# Designing a nanobody against the ribonuclease P protein

The starting design is a 126-residue nanobody that lays its CDR3 loop along a strand of the target, a ribonuclease P protein component from Chloroflexota (possibly one domain of it). Every structure and binding verdict here comes from prediction, and none from measurement.

Target sequence: MQKRFRLTRTDDFKRVRQTGKSFAHPLVVLVIQAHDSKEHLKIGITAGKTVGIAVHRNRAKRLLREAMRMLIPNIASGYDLILVARQKLVTASLTDTRSALINLFQRANLLTKLDD

Starting nanobody: DVQLVESGGGLVQAGGSLRLSCAASGFTFGDHYMYWGRQAPGKGREWVSGINDDGSSTAYASSVKGRFTISRDNAKNTLYLQMNNLKPEDTALYYCVKQTIIEDPSYFYFEVRYYWGQGTQVTVSS

Here is the predicted structure of the unmutated complex.
């Protein structure tokens, strides 16, 4: 498990970053690449180099992780996704982070289109 | 092994009702988000409705909201879809779907898996 997760995260997401389609928001960038399997959904979270020191990068990544945990039920399958934290995310609220992600997923047409 | 067995499909006239059931086994049913999906002839799969683990939160595609009701009985490991006021455009193969989220906090990584049943056919005649 540990080696498989590390290789999947590193190798697959490097390829997605290089060849995927990007959607930008001031707080976060979403990169997507379609996968052959409609049952496939993998999501990686990283921080851009401009976010700065490790404390700030980890804070931004934890904020994205928390916001993503709430949204996964609403996200379409069949993709590899990468979320890249930008510098402004370090000081963002969870509410602002969730709104940024909803904006990006709507623009990427990746929301399941289910309403409460 | 995860097993999802749908039943309750059939032929019905427009305006009619059907109740679909999904018997689930091979996992702790009450710990998982569940969905109904469908695939109409010549079209891709689409989400119809979803329900969280304890049934306190539900969601619907706009095309079915107000007509369809998702529910679950965790004591019976069963997911339901009550379909009322059926329309010819509701004709599709209907699937019970299990979502599993695998989180690795050490790598800031989610793997999400969807398990689809075999489906039950719903045909709505005009």
């Amino acid at each position: 498990m540990q080696k498989r997760f590390r290789l999947t995260r590193t190798d697959d997401f490097k390829r997605v970053r290089q060849t995927g389609k990007s959607f930008a928001h001031p707080l976060v960038v979403l990169v997507i690449q379609a996968h052959d399997s409609k049952e496939h959904l993998k999501i990686g979270i990283t921080a851009g180099k401009t976010v700065g020191i490790a404390v700030h990068r980890n804070r931004a990544k934890r904020l994205l992780r928390e916001a993503m945990r709430m949204l996964i039920p609403n996200i379409a399958s069949g993709y590899d996704l990468i979320l890249v934290a930008r510098q402004k995310l370090v000081t963002a609220s969870l509410t602002d982070t969730r709104s940024a992600l909803i904006n990006l997923f709507q623009r990427a047409n990746l929301l399941t289109k289910l309403d409460d | 092994d995860v097993q999802l067995v749908e039943s309750g499909g059939g032929l019905v006239q427009a305006g009619g009702s059907l109740r679909l059931s999904c018997a689930a086994s091979g996992f702790t049913f009450g710990d998982h988000y569940m969905y109904w999906g469908r695939q109409a002839p010549g079209k891709g799969r689409e989400w119809v409705s979803g329900i969280n683990d304890d049934g306190s939160s539900t969601a619907y595609a706009s095309s079915v909201k107000g007509r369809f009701t998702i529910s679950r009985d965790n004591a019976k490991n069963t997911l339901y879809l009550q379909m009322n006021n059926l329309k010819p455009e509701d004709t599709a193969l209907y699937y019970c779907v299990k979502q599993t989220i695998i989180e690795d906090p050490s790598y800031f990584y989610f793997e999400v898996r969807y398990y689809w049943g075999q489906g039950t056919q719903v045909t709505v005649s005009s």

Numbering is sequential along each chain, not by an antibody scheme. The binder's Phe108, Phe110 and Val112 pair backbones with the target's Ile45, Ile43 and Leu41, and both phenylalanines rest against the target helix bearing Arg65. The binder's CDR1 meets the target's Pro73 loop, while CDR2 and the framework meet its tail, Thr112 to Asp116.

Each design makes replacements in the best binder so far, the working design, and is compared with it.

## The CDR loops at the strand, helix and tail

Is it worth making A59V in CDR2 and F108L in CDR3?

Result: Probably not; binding is predicted to fall sharply. Ala59 lies against the target's Leu114, and Phe108 against its Ile45, Lys61, Arg62 and Arg65. The variant has no reliable pose. Leucine may cover those long side chains less well than a ring, but either replacement could be responsible.

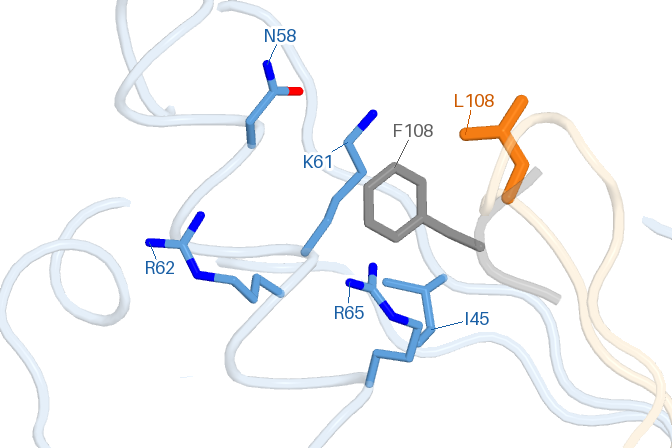
F108L beside target Ile45, Lys61, Arg62 and Arg65, with the old side chain gray, the new one orange and target residues blue. The close-ups each come from a single predicted structure, whose polar contacts are dashed; some don't hold up in repeat predictions, and the text doesn't count them.

What is the expected effect of S57T in CDR2?

Result: It is expected to diminish binding. Neither serine nor threonine holds a steady contact. Elsewhere, the binder's Trp47 leaves target Thr112 and its Lys65 settles against target Asp116, which does not clearly explain the loss.

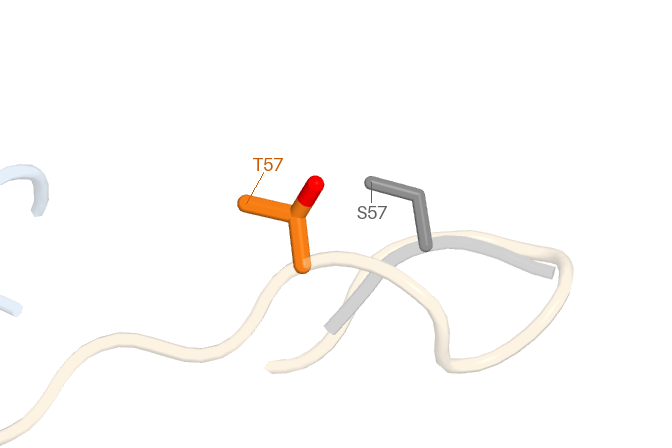
S57T, with no target residue near enough to draw.

Suppose we swap Y33I and Y35K into CDR1. Is that an upgrade?

Result: No, a predicted downgrade. Ile33 keeps the contact with target Pro73, but Lys35 only grazes Pro73 and Leu114, losing tyrosine's hydrogen bond to the Pro73 backbone. Framework hydrogen bonds to the target's tail also disappear. The missing rings may have supported this edge.

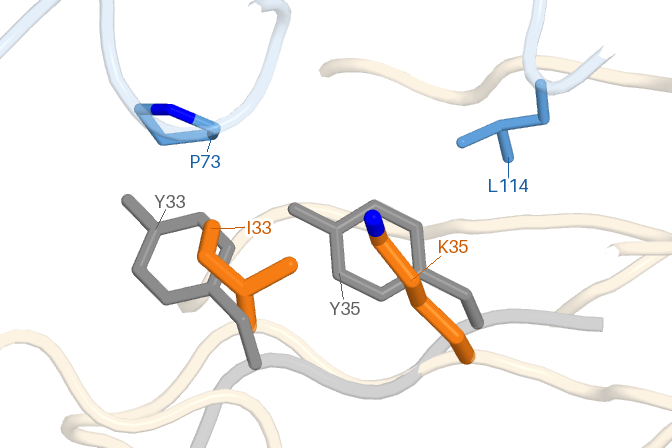
Y33I and Y35K near target Pro73 and Leu114.

Are I101K and Y109W, both in CDR3, worth trying?

Result: Probably not; a large drop in binding is predicted. Ile101 rests on target Ile72, and Tyr109 on a patch including Phe5, Phe13 and Lys42. No convincing complex emerges afterward. Charge beside a hydrophobic residue or the bulkier ring could be the cause.

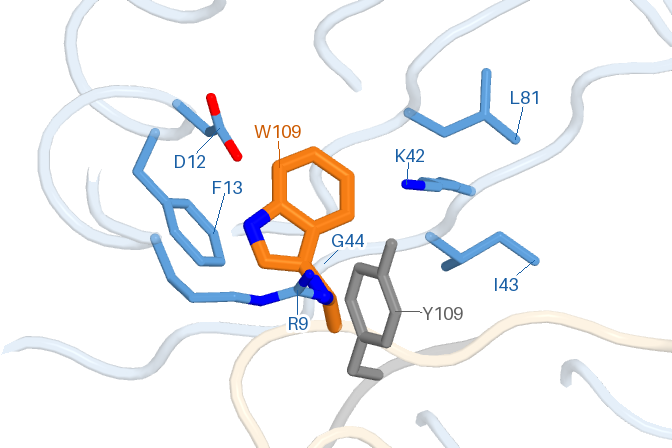
Y109W among target Arg9, Phe13, Lys42 and Ile43.

What should we expect from F110Y and Y114F in CDR3?

Result: They are expected to diminish binding greatly. Phe110 nestles among the target's Ile43, Arg65, Met68, Arg69 and Ile72, while Tyr114 touches its Ser77. The new pose is too uncertain to read. A hydroxyl may suit that largely nonpolar pocket poorly, though this pair cannot show it.

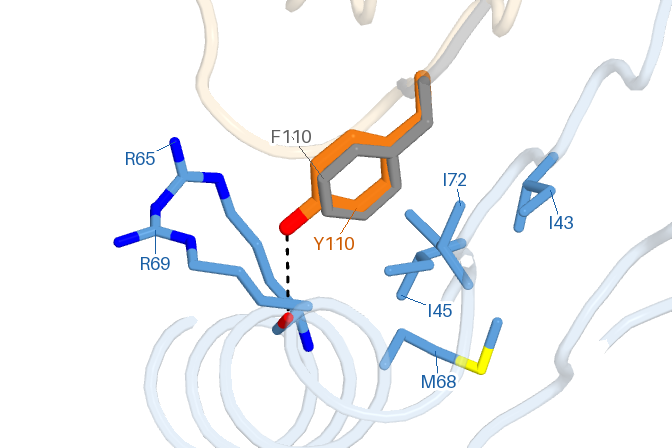
F110Y amid target Ile43, Arg65, Met68, Arg69 and Ile72.

## Around the target's Pro73 and Leu114

Would Y33K in CDR1 with Q99R in CDR3 be an upgrade?

Result: Yes, a predicted upgrade, and this becomes the working design. Where Tyr33 leaned on target Pro73, Lys33 hydrogen-bonds to its backbone and touches target Leu114. Gln99 only brushed the loop, whereas Arg99 bonds to the backbone of target Ile72 and Ile75. The pose shifts, and the binder's Tyr35 releases Pro73. Long, positive side chains plausibly suit the loop's carbonyls, though the two share the credit.

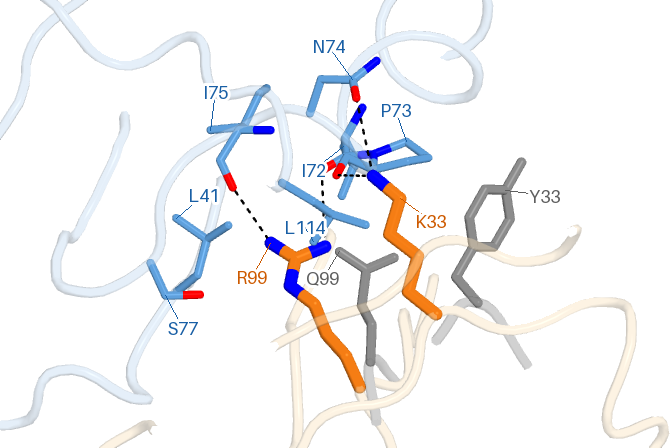
Y33K and Q99R near target Ile72, Pro73, Ile75 and Leu114.

Is N52V in CDR2 worthwhile?

Result: Probably, yes. A gain in binding is predicted, and Val52 is carried forward. Asparagine hardly reaches target Leu114, but valine sits against it, a natural hydrophobic match. The binder's Tyr35 also gains a hydrogen bond to the backbone of target Asp115, and its Tyr107 one to target Arg6.

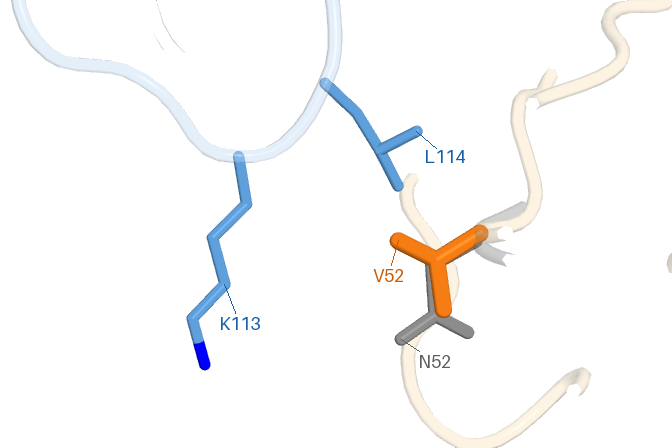
N52V beside target Lys113 and Leu114.

## CDR3 along the strand and helix

How is P105A in CDR3 expected to affect binding?

Result: It is expected to have essentially no effect, so proline stays. Proline skims target Arg65, while Ala105 contacts it and accepts a backbone hydrogen bond. That may be offset as the binder's Glu103 loses its salt bridge to Arg65 and Tyr107 its bond to target Arg6.

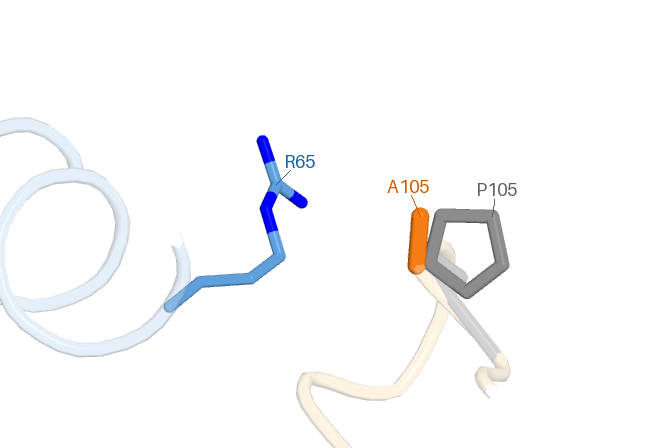
P105A next to target Arg65.

Suppose Y109S goes into CDR3. Does binding improve?

Result: No, the prediction is more of a wash, and tyrosine stays. By now Tyr109 rests only on target Lys42; serine just brushes Ile43 and Gly44. The salt bridge from binder Glu103 to target Arg65 also goes. The ring seems dispensable here.

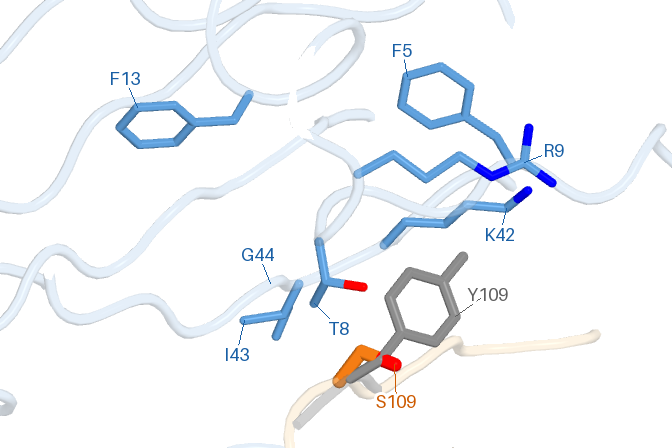
Y109S near target Lys42, Ile43 and Gly44.

Is it worth pairing R99I with F110T in CDR3?

Result: Probably not; predicted binding falls steeply. Isoleucine cannot reproduce Arg99's loop hydrogen bonds or the salt bridge it now makes with target Asp115, and threonine is small for Phe110's pocket. Either might explain why no dependable pose remains.

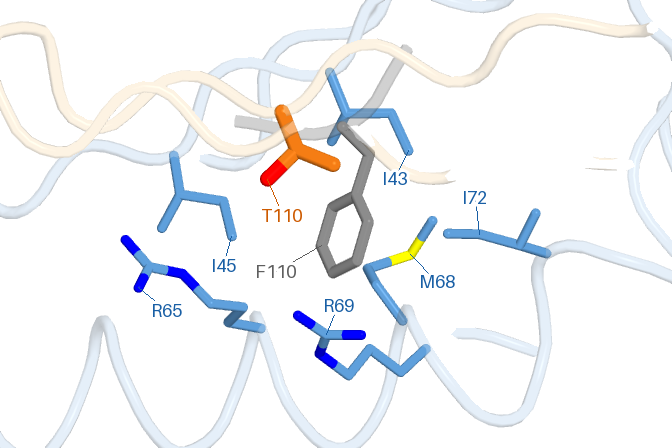
F110T facing target Ile43, Met68 and Ile72.

What is the likely effect of Y109F and F110M in CDR3?

Result: Much weaker binding is expected. Their contacts with target Lys42 and the pocket give way to an uncertain pose. Since position 109 tolerates serine, suspicion falls on Met110, which is hydrophobic but lacks a flat, rigid ring.

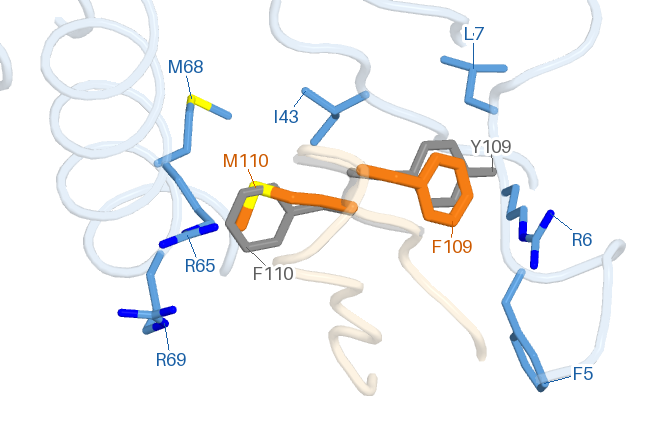
Y109F and F110M near target Phe5, Ile43, Arg65 and Met68.

## The target's tail and the Ser77 edge

Would S57T and A59N in CDR2, with Y114F in CDR3, be an upgrade?

Result: Yes, the prediction is an upgrade, and all three enter the working design. Thr57 rests on target Lys113, which serine scarcely touched. Asn59 keeps alanine's contact with Leu114 and adds a hydrogen bond to the Asp115 backbone. Binder Phe114 stays against target Glu39 and Ser77 but gives up tyrosine's bonds to Ser77 and Asp115. S57T alone fared worse earlier, so context may matter; no single replacement can claim this gain.

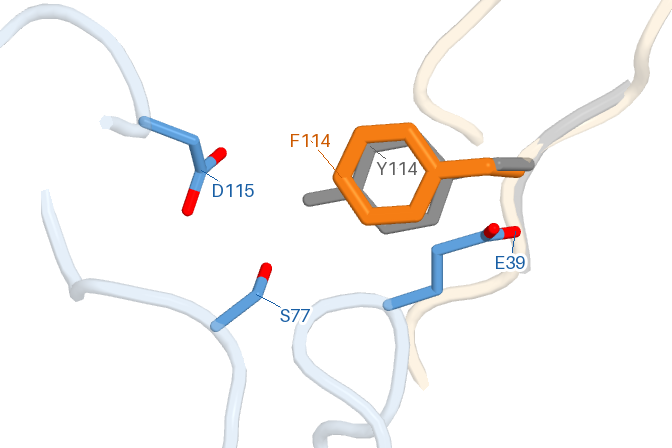
Y114F beside target Glu39, Ser77 and Asp115.

Are Y35K in CDR1, T57I in CDR2 and F110K in CDR3 worth making?

Result: Probably not; a severe loss of binding is predicted, with no trustworthy pose. The replacements remove Tyr35, which bonds to target Asp115, alter the contact with target Lys113, and aim a positive charge at Phe110's arginine-flanked pocket. Any could contribute.

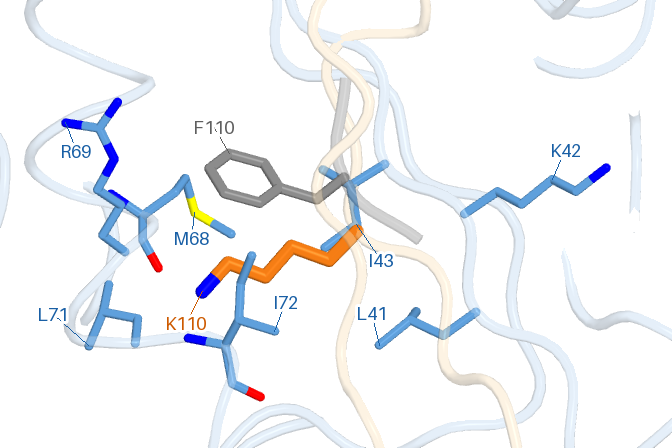
F110K near target Ile43, Met68, Arg69 and Ile72, with the variant laid onto the earlier design's pose.

What do we expect of R99K and F114Y in CDR3?

Result: They are expected to weaken binding. Lys99 keeps the salt bridge to target Asp115 but loses arginine's hydrogen bonds to Ile72, Ile75 and Ser77. Binder Tyr114 regains bonds to Ser77 and Asp115, while Tyr35 loses its bond to the Asp115 side chain. Arginine's branched tip may matter beyond its charge, although F114Y clouds the comparison.

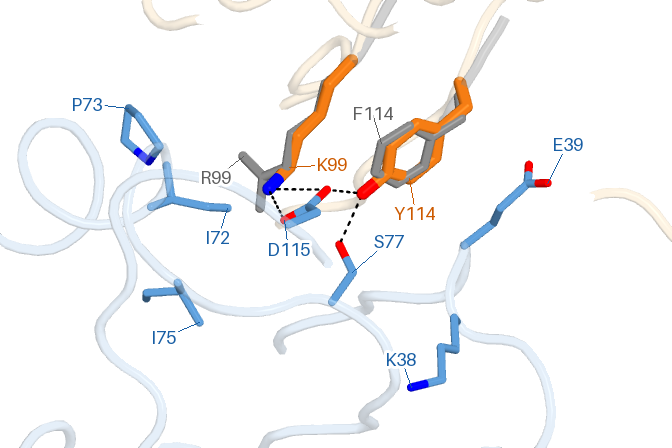
R99K and F114Y near target Glu39, Ile72, Ile75, Ser77 and Asp115.

Suppose we put G50Q into CDR2. Is that an upgrade?

Result: No, a large predicted downgrade. Glutamine presses on target Leu114, which glycine hardly touches. Despite new contacts elsewhere, the binder's Tyr35 loses its hydrogen bonds to target Asp115, and Lys33 its bond to the Lys113 backbone. The added bulk probably displaces the tail.

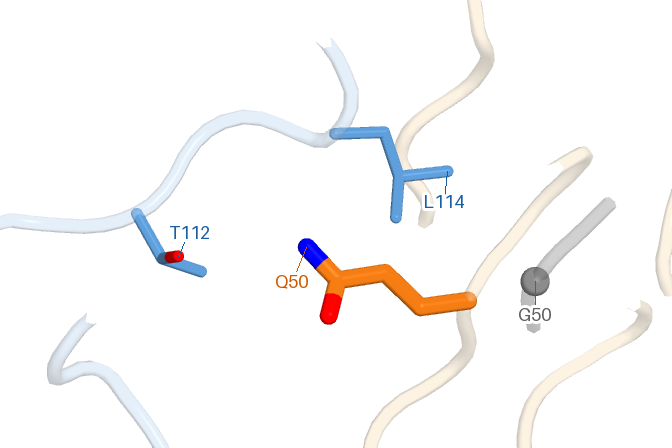
G50Q near target Thr112 and Leu114.

Is F114D in CDR3 worth a try?

Result: Probably not; binding is predicted to drop heavily. Aspartate stays against target Glu39, pairing with its backbone, and hydrogen-bonds to Ser77. Yet binder Lys33 loses its bonds to the target backbone, as does Tyr35. A negative charge near the target's Glu39 and Asp115 probably suits this edge less than a ring.

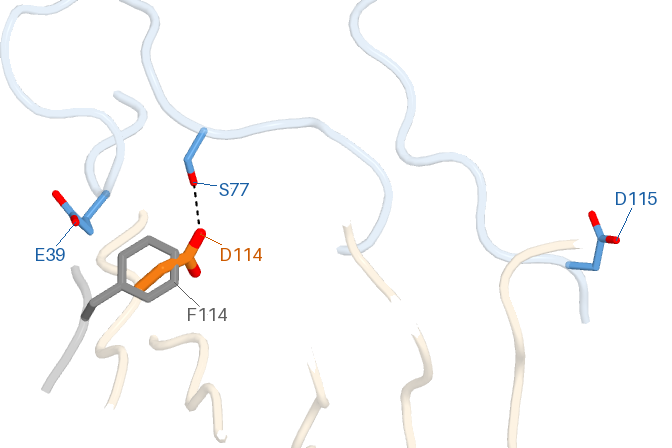
F114D beside target Glu39, Ser77 and Asp115.

What is the expected effect of I51Y in CDR2?

Result: It is expected to diminish binding substantially. Isoleucine grazes target Leu114, and tyrosine finds no lasting contact. The binder's Tyr35 and Lys33 lose part of their hold on the tail, perhaps because the larger ring disturbs the nanobody's own packing.

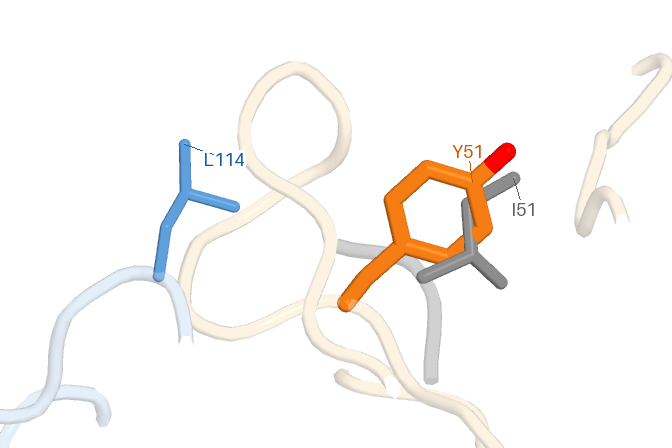
I51Y with target Leu114.

Would R99Q and E111D in CDR3 be an upgrade?

Result: No, a major downgrade is predicted. Gln99 merely skims target Ile72 and Pro73, without arginine's hydrogen bonds or salt bridge. The shorter Asp111 hardly reaches target Lys42, on which glutamate rests. Binder Lys33 and Tyr35 also lose bonds to the tail. Both replacements shorten the reach, so both may contribute.

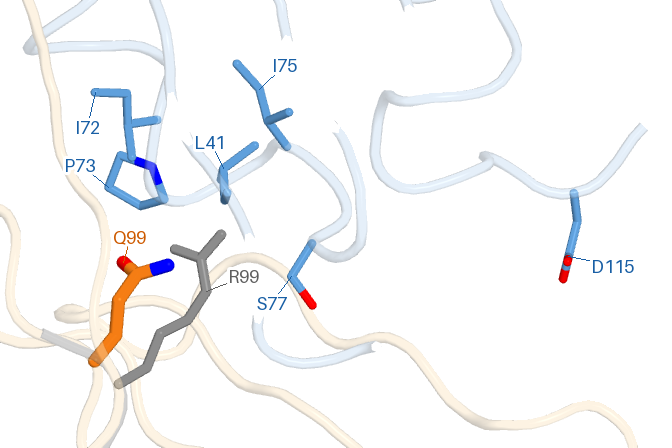
R99Q near target Ile72, Pro73, Ile75, Ser77 and Asp115.

## What this target wants

The best design overall carries Y33K, N52V, S57T, A59N, Q99R and Y114F. It is predicted to bind far better than the start, with a confidently modelled interface.

Final nanobody: DVQLVESGGGLVQAGGSLRLSCAASGFTFGDHKMYWGRQAPGKGREWVSGIVDDGSTTNYASSVKGRFTISRDNAKNTLYLQMNNLKPEDTALYYCVKRTIIEDPSYFYFEVRFYWGQGTQVTVSS

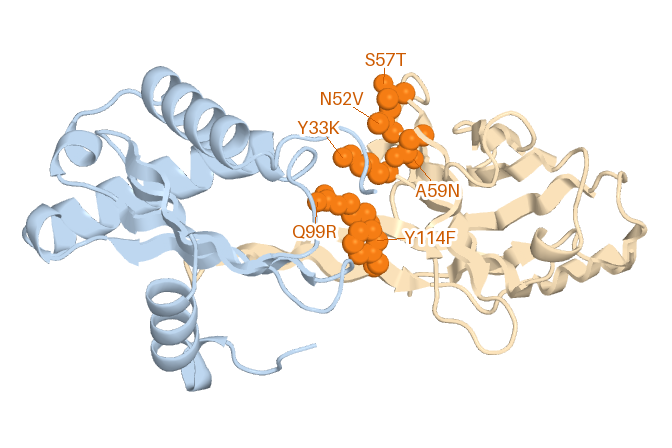
The final complex, target pale blue and binder pale orange, with side chains that differ from the start as orange spheres.

The predictions favor a CDR3 that pairs with the target's Leu41 to Ile45 strand and sets Phe108 and Phe110 against the neighboring helix. Every design replacing either ring fares far worse, though always alongside other replacements. Binder positions 105 and 109 appear more forgiving.

At the target's Pro73 loop, they favor long hydrogen-bond donors: Lys33 and Arg99, with the arginine also reaching Asp115. Along the tail, they favor hydrophobic Val52 against target Leu114, with Tyr35 and Asn59 bonding to Asp115 and Thr57 resting on Lys113. Binder position 114 does best with an aromatic ring.

They disfavor added bulk at binder positions 50 and 51 and a negative charge at 114. A new local contact seems to be a poor trade when it loosens the hold on the target's tail.